User: The target is the THUMP domain of the probable tRNA sulfurtransferase from Sulfurisphaera tokodaii.

Target sequence: KGDFSKLSKVFGIASFSPADVISFSKLQDIVDFVKNKYAEKVKGKKFAIRVRRVGKHNFTSLDAAKVIGSSLYPYSSGVDLENPEIEIHVDIRQDYAYVYDKV

Starting antibody Fv, with heavy (HC) and light (LC) chains each numbered sequentially: VH: EVQLVESGGGLVQPGGSLRLSCAASGFKFKAYQMNWVRQAPGKGLEWVGEIEGESEGGTTHYAESVKGRFTISRDDSKNSLYLQMNSLKTEDTAVYYCARPATLFSGGLSPNQRKNPWGQGTTVTVSS VL: DIVMTQTPLSLSVTPGQPASISCKSSQSLNLTDNIILLNWVLQKPGQSPQRLIYEASNRDSGVPDRFSGSGSGTDFTLKISRVEAEDVGVYYCMQTLLPPTFGQGTKLEIK

In silico complex, binder last:
């Protein structure tokens, strides 16, 4: 419930975006949102997907990261798990998710 | 060179406890999920559990056969993965491997990040 | 849990001859139309397991091209076009949905 405010803005640490909150019924709903939000942002960049998942679902955090990553990969310069130029975070709860990034 | 080295195995009585360690080197440990997999003598492979990276909250998942008895943890500052095994049963007798699961999208990944390395294993024997 | 069934459980092959191992899952392993959560793992005698094939058909780096994987949905096959002595060991199929599960293993021996 409610938006997360980024503490980094309060302390002047500029590495996080504000989180979008979305409702979902299936993983594809999250995939579609993340693709729409980040396809342009990953252009020419190496990226990584970080998924946290709390709740009961028929997929794992790794499954979600794989599907989200595959949807963005064609727009990007590739995936770099260790040193991404943009790090996309998806925090999945039972039927809603927070989506944000870190540069 | 990516390396995973398990330690801490040994002989323990039923109801006892052991703590296994897995020392990782050659990669940025904190960026990866990690698995424990075991193999009972003369048997096939069985997934035990996983732990996500620190930026994913360090969330763990367990096979039903070990849930409530085993705890996976990690210390990213020490590049180490742990398996705390409590209330051990004779059916927990196995070689225990740590492993780094590979991501689906290997495009653009270095050969190092693409690999699915396994350690050499450490033996746990639960016997009266 | 997803049950993984391998056939045969044991296979004895003359060097230079082909080998084929089947793996059937109790439900589809297609996460999406293009993402198949099926791996093949080899455990050579006295060694730890090593992945050969990921996502049904992709060879890992360093795996000889005589190994090939195919299949989708619930039916998968690992083929070795010409078996060599170094190929002996136990082959497992593995699915990576939650919880991950392995097939029973197929022991490959040289005749």
């Amino acid at each position: 419930k409610g938006d997360f405010s980024k503490l980094s803005k309060v302390f002047g640490i500029a590495s996080f975006s504000p989180a979008d909150v979305i409702s979902f019924s299936k993983l594809q709903d999250i995939v579609d949102f993340v693709k729409n939000k980040y396809a342009e942002k990953v252009k020419g960049k190496k990226f990584a997907i970080r998924v946290r998942r709390v709740g009961k679902h028929n997929f794992t955090s790794l499954d979600a990261a794989k599907v989200i990553g595959s949807s963005l990969y064609p727009y990007s310069s590739g995936v770099d798990l260790e040193n991404p130029e943009i790090e996309i975070h998806v925090d999945i709860r039972q039927d809603y998710a927070y989506v944000y990034d870190k540069v | 060179e990516v390396q995973l080295v398990e330690s801490g195995g040994g002989l323990v009585q039923p109801g006892g406890s052991l703590r296994l360690s897995c020392a990782a080197s050659g990669f940025k440990f904190k960026a990866y999920q990690m698995n424990w997999v075991r193999q009972a003598p003369g048997k096939g492979l069985e997934w035990v559990g996983e732990i996500e990276g620190e930026s994913e909250g360090g969330t763990t998942h367990y096979a039903e056969s070990v849930k409530g008895r085993f705890t996976i943890s990690r210390d990213d500052s020490k590049n180490s993965l742990y398996l705390q095994m409590n209330s051990l049963k004779t059916e927990d007798t196995a070689v225990y491997y740590c492993a780094r699961p590979a991501t689906l999208f290997s495009g653009g990944l270095s050969p190092n990040q693409r690999k699915n390395p396994w350690g050499q294993g450490t033996t746990v024997t639960v016997s009266s | 849990d997803i049950v993984m069934t391998q056939t045969p459980l044991s296979l004895s092959v003359t060097p230079g001859q082909p080998a084929s191992i089947s793996c059937k899952s109790s439900q589809s392993l297609n996460l999406t139309d293009n993402i198949i959560l099926l791996n093949w793992v080899l455990q050579k005698p006295g060694q730890s397991p090593q992945r050969l094939i990921y996502e049904a058909s992709n060879r890992d780096s360093g795996v000889p091209d005589r190994f090939s994987g195919s299949g989708s949905g619930t039916d998968f096959t690992l083929k070795i076009s010409r078996v060599e002595a170094e190929d002996v060991g136990v082959y497992y199929c593995m699915q990576t949905l939650l919880p991950p599960t392995f097939g029973q293993g197929t022991k490959l021996e040289i005749k």

Model: All structures and outcomes here are model predictions, and none has been checked by experiment.

User: What does HC L104G, in CDR-H3, do?

Model: It is expected to enhance affinity greatly, and this mutant becomes the working design. The leucine rests against target K66, which the glycine only grazes. Hydrogen bonds appear elsewhere, from HC Q33 to target S61, HC T59 to target R52 and HC H61 to the backbone of target R53. Removing the bulky side chain may let the heavy chain settle more favorably.

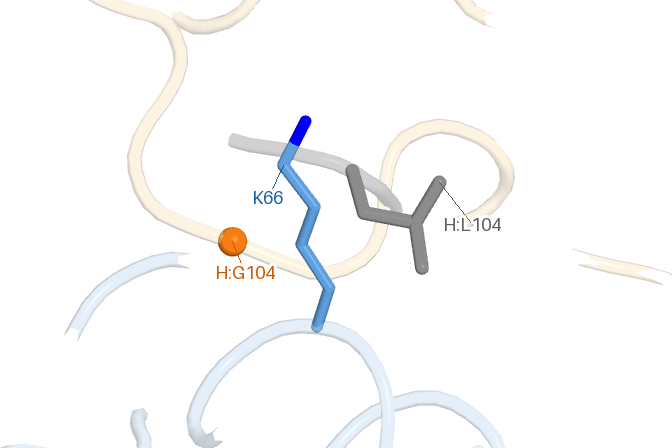
HC L104G beside target K66, with the old binder laid onto the new pose, the old side chain gray, the new residue orange and the target blue. The close-ups each come from a single predicted structure, whose polar contacts are dashed; the text goes by what most predictions agree on, which may be fewer bonds.

User: What about HC A31E, in CDR-H1?

Model: This mutant is far less likely to bind, by the model. The alanine sits against target E82, but the mutant cannot be placed reliably, so its contacts are unknown. A larger, negative side chain could plausibly crowd and repel that glutamate.

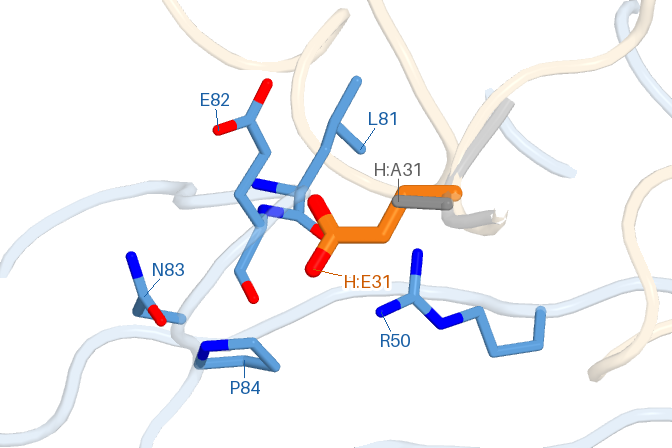
HC A31E laid onto the earlier design's pose, near target L81, E82 and N83.

User: And reversing a charge in CDR-H2 with HC E52K?

Model: Predicted affinity is essentially unchanged, so the glutamate stays. Either residue hydrogen-bonds to target S61. The mutant loses the bonds that arrived with HC L104G and gains others, from HC K28 to target N83, HC S55 to target R50 and HC E56 to the backbone of target V51. These exchanges may roughly cancel.

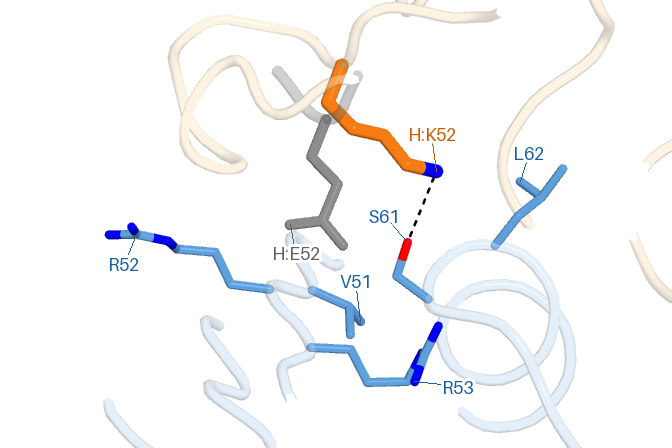
HC E52K with target R52, R53, S61 and L62.

User: How does LC I35A, in CDR-L1, fare?

Model: It gives a poorer predicted binder. The isoleucine lies against V67 on a target helix, and alanine hardly reaches it. New contacts from LC L31 to target L27 and LC E55 to target K66 apparently fail to make up for that hydrophobic packing.

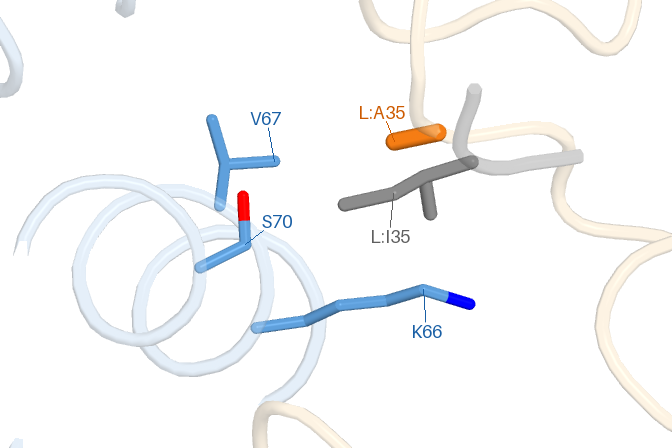
LC I35A facing target K66, V67 and S70.

User: What if the same position takes leucine, LC I35L?

Model: That is also expected to reduce affinity. Leucine contacts target K66 instead of V67. It has the same size as isoleucine but branches farther from the backbone, which suggests that shape matters here as well as hydrophobicity.

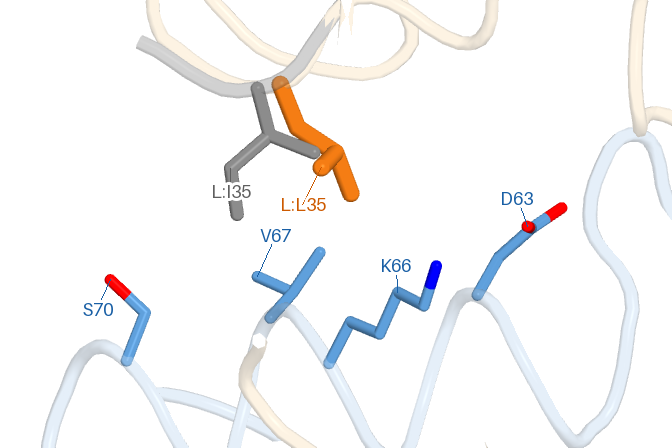
LC I35L with target D63, K66, V67 and S70.

User: What happens with HC Y32T+S106T, in CDR-H1 and CDR-H3?

Model: By the model, binding becomes much less likely. HC Y32 lies against target L81 and E82 and hydrogen-bonds to the latter, while HC S106 only brushes target K66. The mutant has no dependable pose to compare. Losing the tyrosine's ring and far-reaching hydroxyl seems the likelier cause, but the two mutations are not separated.

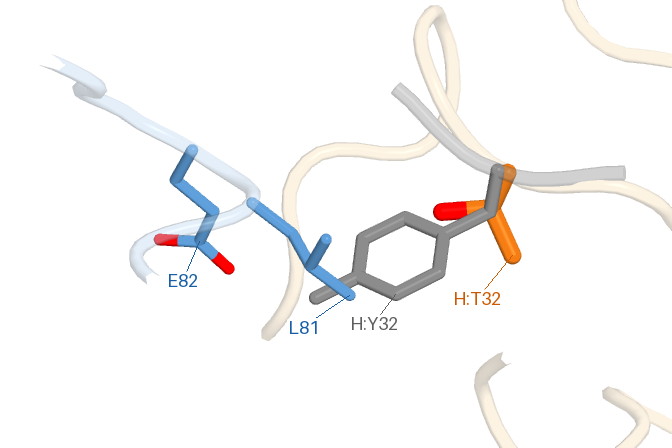
HC Y32T beside target L81 and E82.

User: Back on the light chain, what does LC I35W do?

Model: It makes a far poorer predicted binder, so isoleucine remains. Tryptophan keeps the contact with target V67 and adds target S70, while LC L31 reaches target L27. The contacts alone do not explain the drop. Taken with alanine and leucine, it suggests a space suited to isoleucine's particular size and shape.

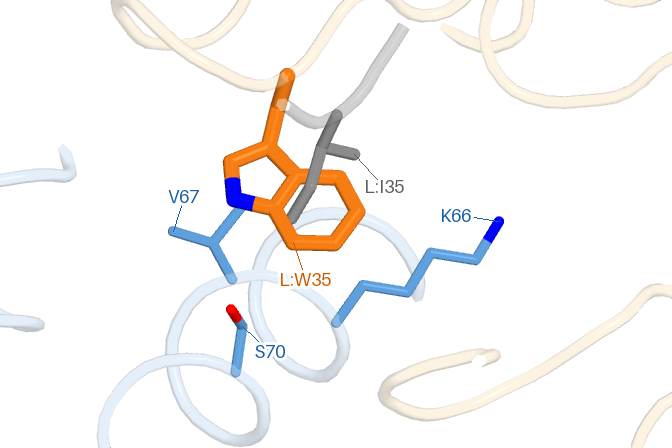
LC I35W against target K66, V67 and S70.

User: And LC L31H, in the same loop?

Model: A large reduction in affinity is expected. Leucine nestles against target D63 and V67, whereas histidine only skims them. The hydrogen bonds from HC Q33, T59 and H61 disappear too. A flat, more polar ring probably fits this helical patch badly enough to disturb the heavy chain's placement.

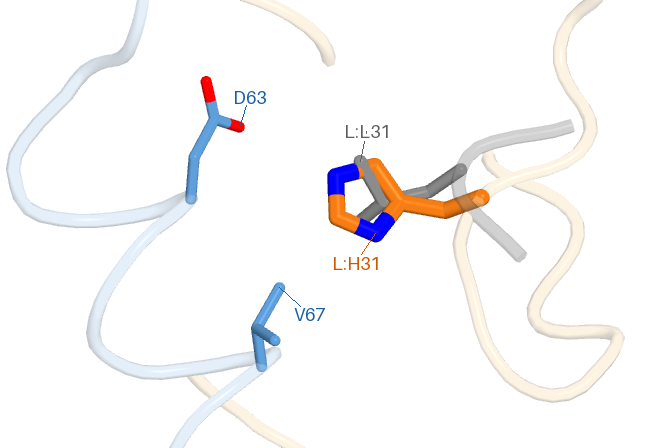
LC L31H near target D63 and V67, with the old binder laid onto the new pose.

User: How about HC T103V, in CDR-H3?

Model: The model makes this mutant much less likely to bind. Both residues pack against target L62 and L81, so the contacts offer no explanation. Valine replaces threonine's hydroxyl with a methyl group; the hydroxyl might help shape the loop, though that is conjecture.

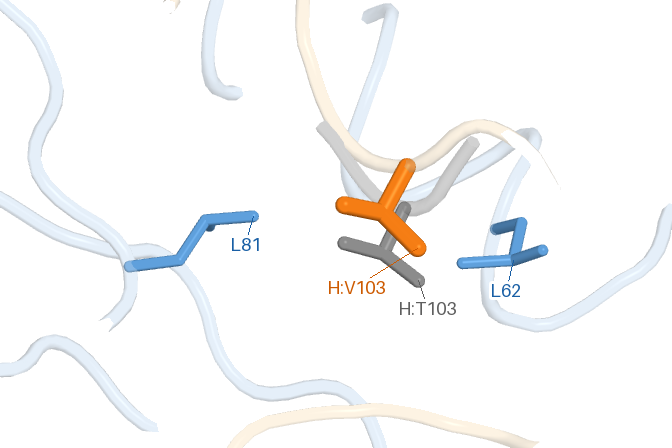
HC T103V with target L62 and L81.

User: What does the nearby HC P101V do?

Model: It yields a better predicted binder and joins HC L104G in the working design. Proline presses against target L62, while valine makes only glancing contact. HC S106 gains a hydrogen bond to target K66, but HC Q33 loses its contacts with target S61 and L62, and HC T59 its bond to target R52. Given those losses, the benefit may come from freeing the CDR-H3 backbone from proline's ring.

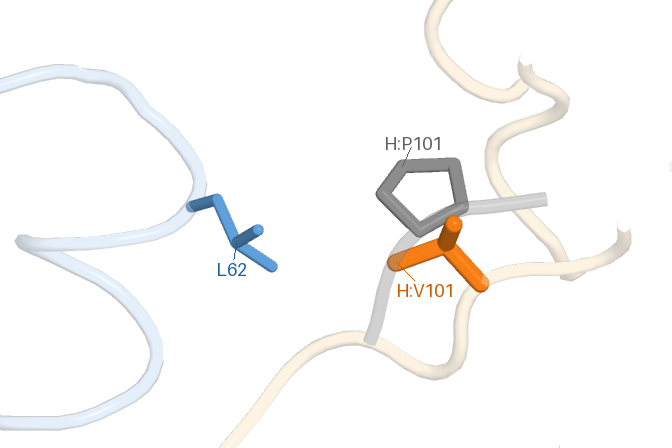
HC P101V beside target L62.

User: And HC G107K, farther along that loop?

Model: It is about as likely to bind as the working design, by the model, and is not kept. Lysine, like glycine, scarcely meets target Y73, and the backbone of HC G104 gains a hydrogen bond to target K66. The added side chain probably points toward solvent.

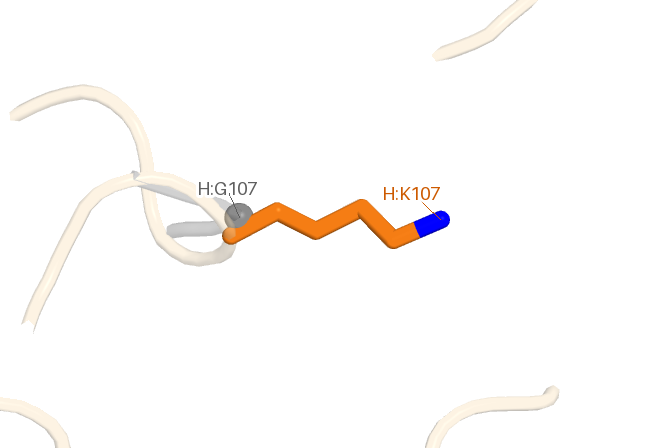
HC G107K, with no target residue close enough to be drawn.

User: What about its neighbor, HC G108D?

Model: This mutation is expected to reduce affinity sharply. Glycine makes a backbone-to-backbone hydrogen bond with target V79; aspartate loses it and leans on target Y73. HC S106 and LC L37 both lose contacts with target K66, although HC Q33 regains target L62. The backbone pairing may need a conformation or close approach that glycine allows most easily.

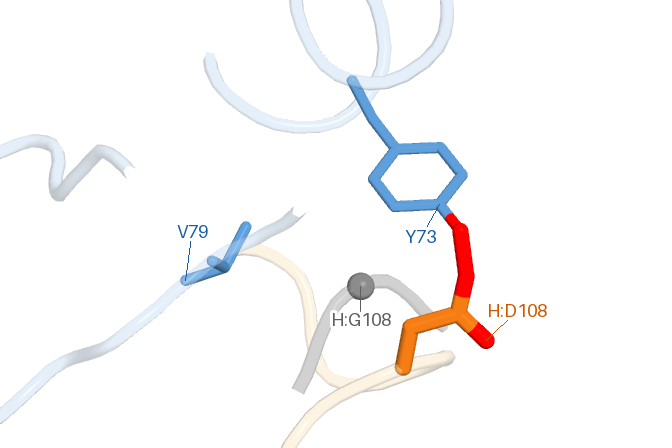
HC G108D with target Y73 and V79.

User: How does HC G53A+E56F, in CDR-H2, compare?

Model: The pair is expected to enhance affinity, and both mutations enter the working design. HC position 53 has no consistent target contact with either residue. At HC position 56, glutamate packs only against target V51, while phenylalanine spans R50 and V51 on a target strand and S61 and A65 on the helix.

The HC E54 backbone gains a hydrogen bond to target R52, and HC F105 reaches target K66. Lost are the bonds from HC E52 to target S61 and HC S106 to target K66, and close packing of HC T103 with target L62. An aromatic ring filling the space between strand and helix is a plausible explanation, but neither mutation can be credited alone.

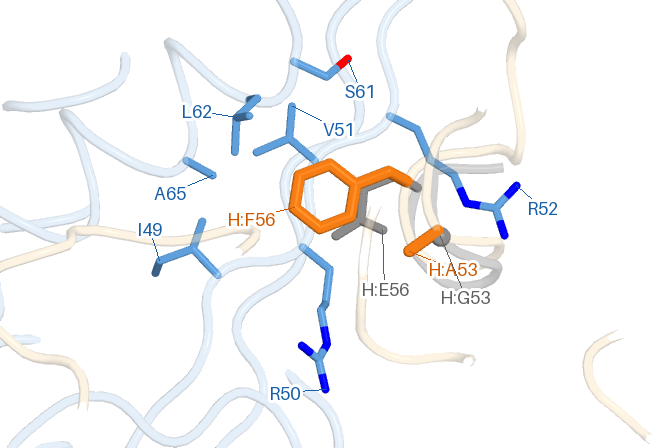
HC G53A+E56F with target R50, V51, R52, S61 and A65.

User: What comes of HC T103R+G107N?

Model: The result is a much poorer predicted binder. HC T103 now lightly touches target I49, L62, A65 and L81; arginine packs against target L62 and hydrogen-bonds to target S61. HC N107, like the glycine, only grazes target Y73. Target K66 gains contacts with HC G104, HC S106 and LC L31 but loses HC F105, and LC I35 loses its packing with target V67. A long, charged arginine may disrupt this largely nonpolar site, though the asparagine could contribute.

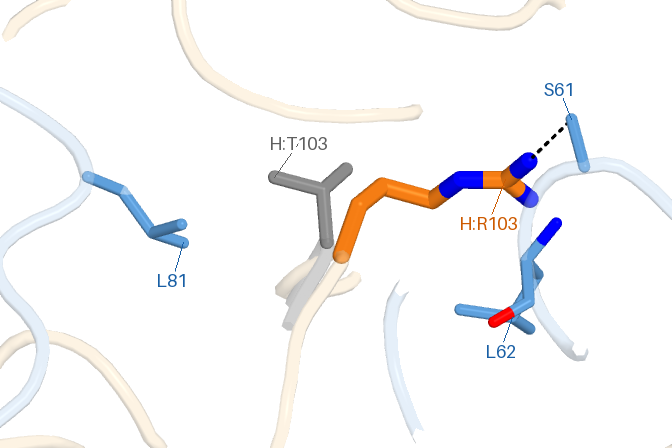
HC T103R among target S61, L62 and L81.

User: And HC K28T, in CDR-H1?

Model: No real change in affinity is expected, and lysine is retained. Both residues pack against target E82 and hydrogen-bond to it through their own backbone. Lysine's side chain bonds to that glutamate's backbone, and threonine's to its side chain, apparently an even trade.

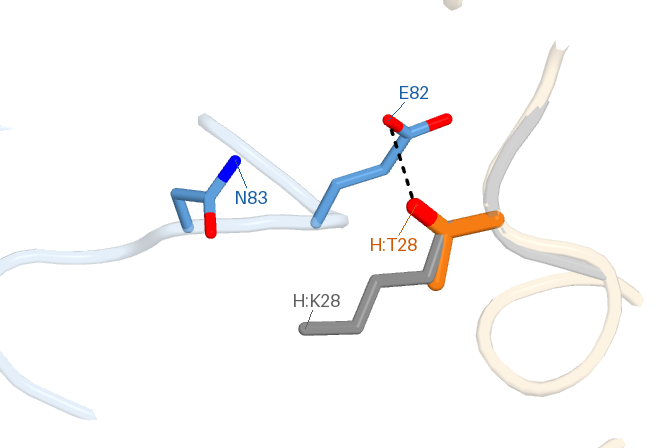
HC K28T beside target E82 and N83.

User: What does HC T103I+F105S do?

Model: It leaves the design less likely to bind, by the model. Isoleucine turns the threonine's light touch on target L62 into closer packing, and LC L37 picks up target K66. However, HC F105 covers target K66, G69, S70 and Y73, and serine keeps only G69. A helical glycine leaves a flat surface that suits a ring, so losing this cover probably costs something, although the isoleucine's share is unknown.

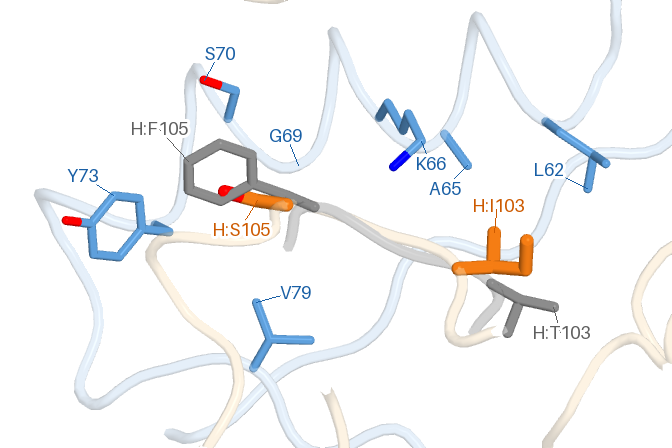
HC T103I+F105S with target L62, K66, G69, S70 and Y73.

User: How about HC S55G, in CDR-H2?

Model: It is a comparable predicted binder, so the working design is unchanged. Serine rests against target R50, while glycine only skirts target R50, V51 and R52. The serine's contact seems to add little.

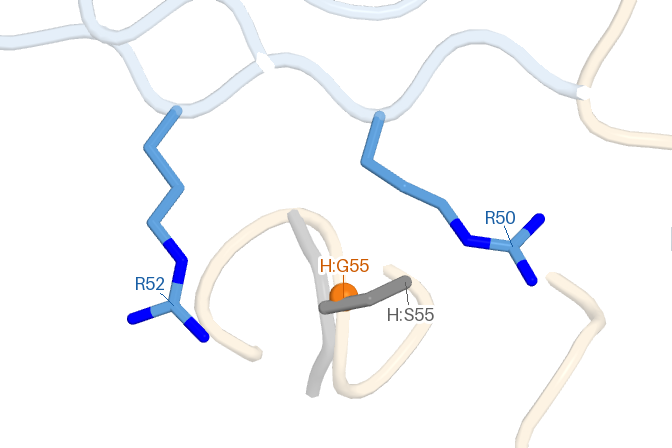
HC S55G near target R50 and R52.

User: Which design comes out best overall?

Model: HC G53A+E56F+P101V+L104G, with the light chain unchanged. It is a far better predicted binder than the start, and its interface is modelled with confidence.

Its sequence is: VH: EVQLVESGGGLVQPGGSLRLSCAASGFKFKAYQMNWVRQAPGKGLEWVGEIEAESFGGTTHYAESVKGRFTISRDDSKNSLYLQMNSLKTEDTAVYYCARVATGFSGGLSPNQRKNPWGQGTTVTVSS VL: DIVMTQTPLSLSVTPGQPASISCKSSQSLNLTDNIILLNWVLQKPGQSPQRLIYEASNRDSGVPDRFSGSGSGTDFTLKISRVEAEDVGVYYCMQTLLPPTFGQGTKLEIK

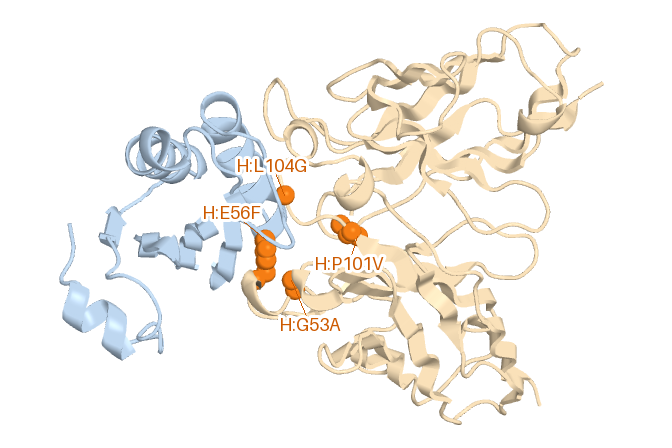
The whole final complex, with the target pale blue, the binder pale orange and side chains that differ from the start as orange spheres.

User: What does this target want from a binder?

Model: The predictions favor well-fitted hydrophobic side chains along the target helix: LC L31 and I35 around target V67, and aromatic HC F105 over target G69 and Y73. They also favor HC F56 bridging strand and helix, assessed only together with HC A53. Against the target loop from V79 to E82, the preferred design has small HC A31, aromatic HC Y32 and backbone pairing by HC G108. HC L109 and Q113 contact that loop too, though neither is varied. Within CDR-H3, the model prefers valine at 101, threonine at 103 and glycine at 104.

HC positions 28, 52, 55 and 107 each tolerate the single mutation tried. The predictions argue against acidic residues at HC 31 or 108, histidine at LC 31, and replacing LC I35 or HC T103, even with a side chain of nearly the same size.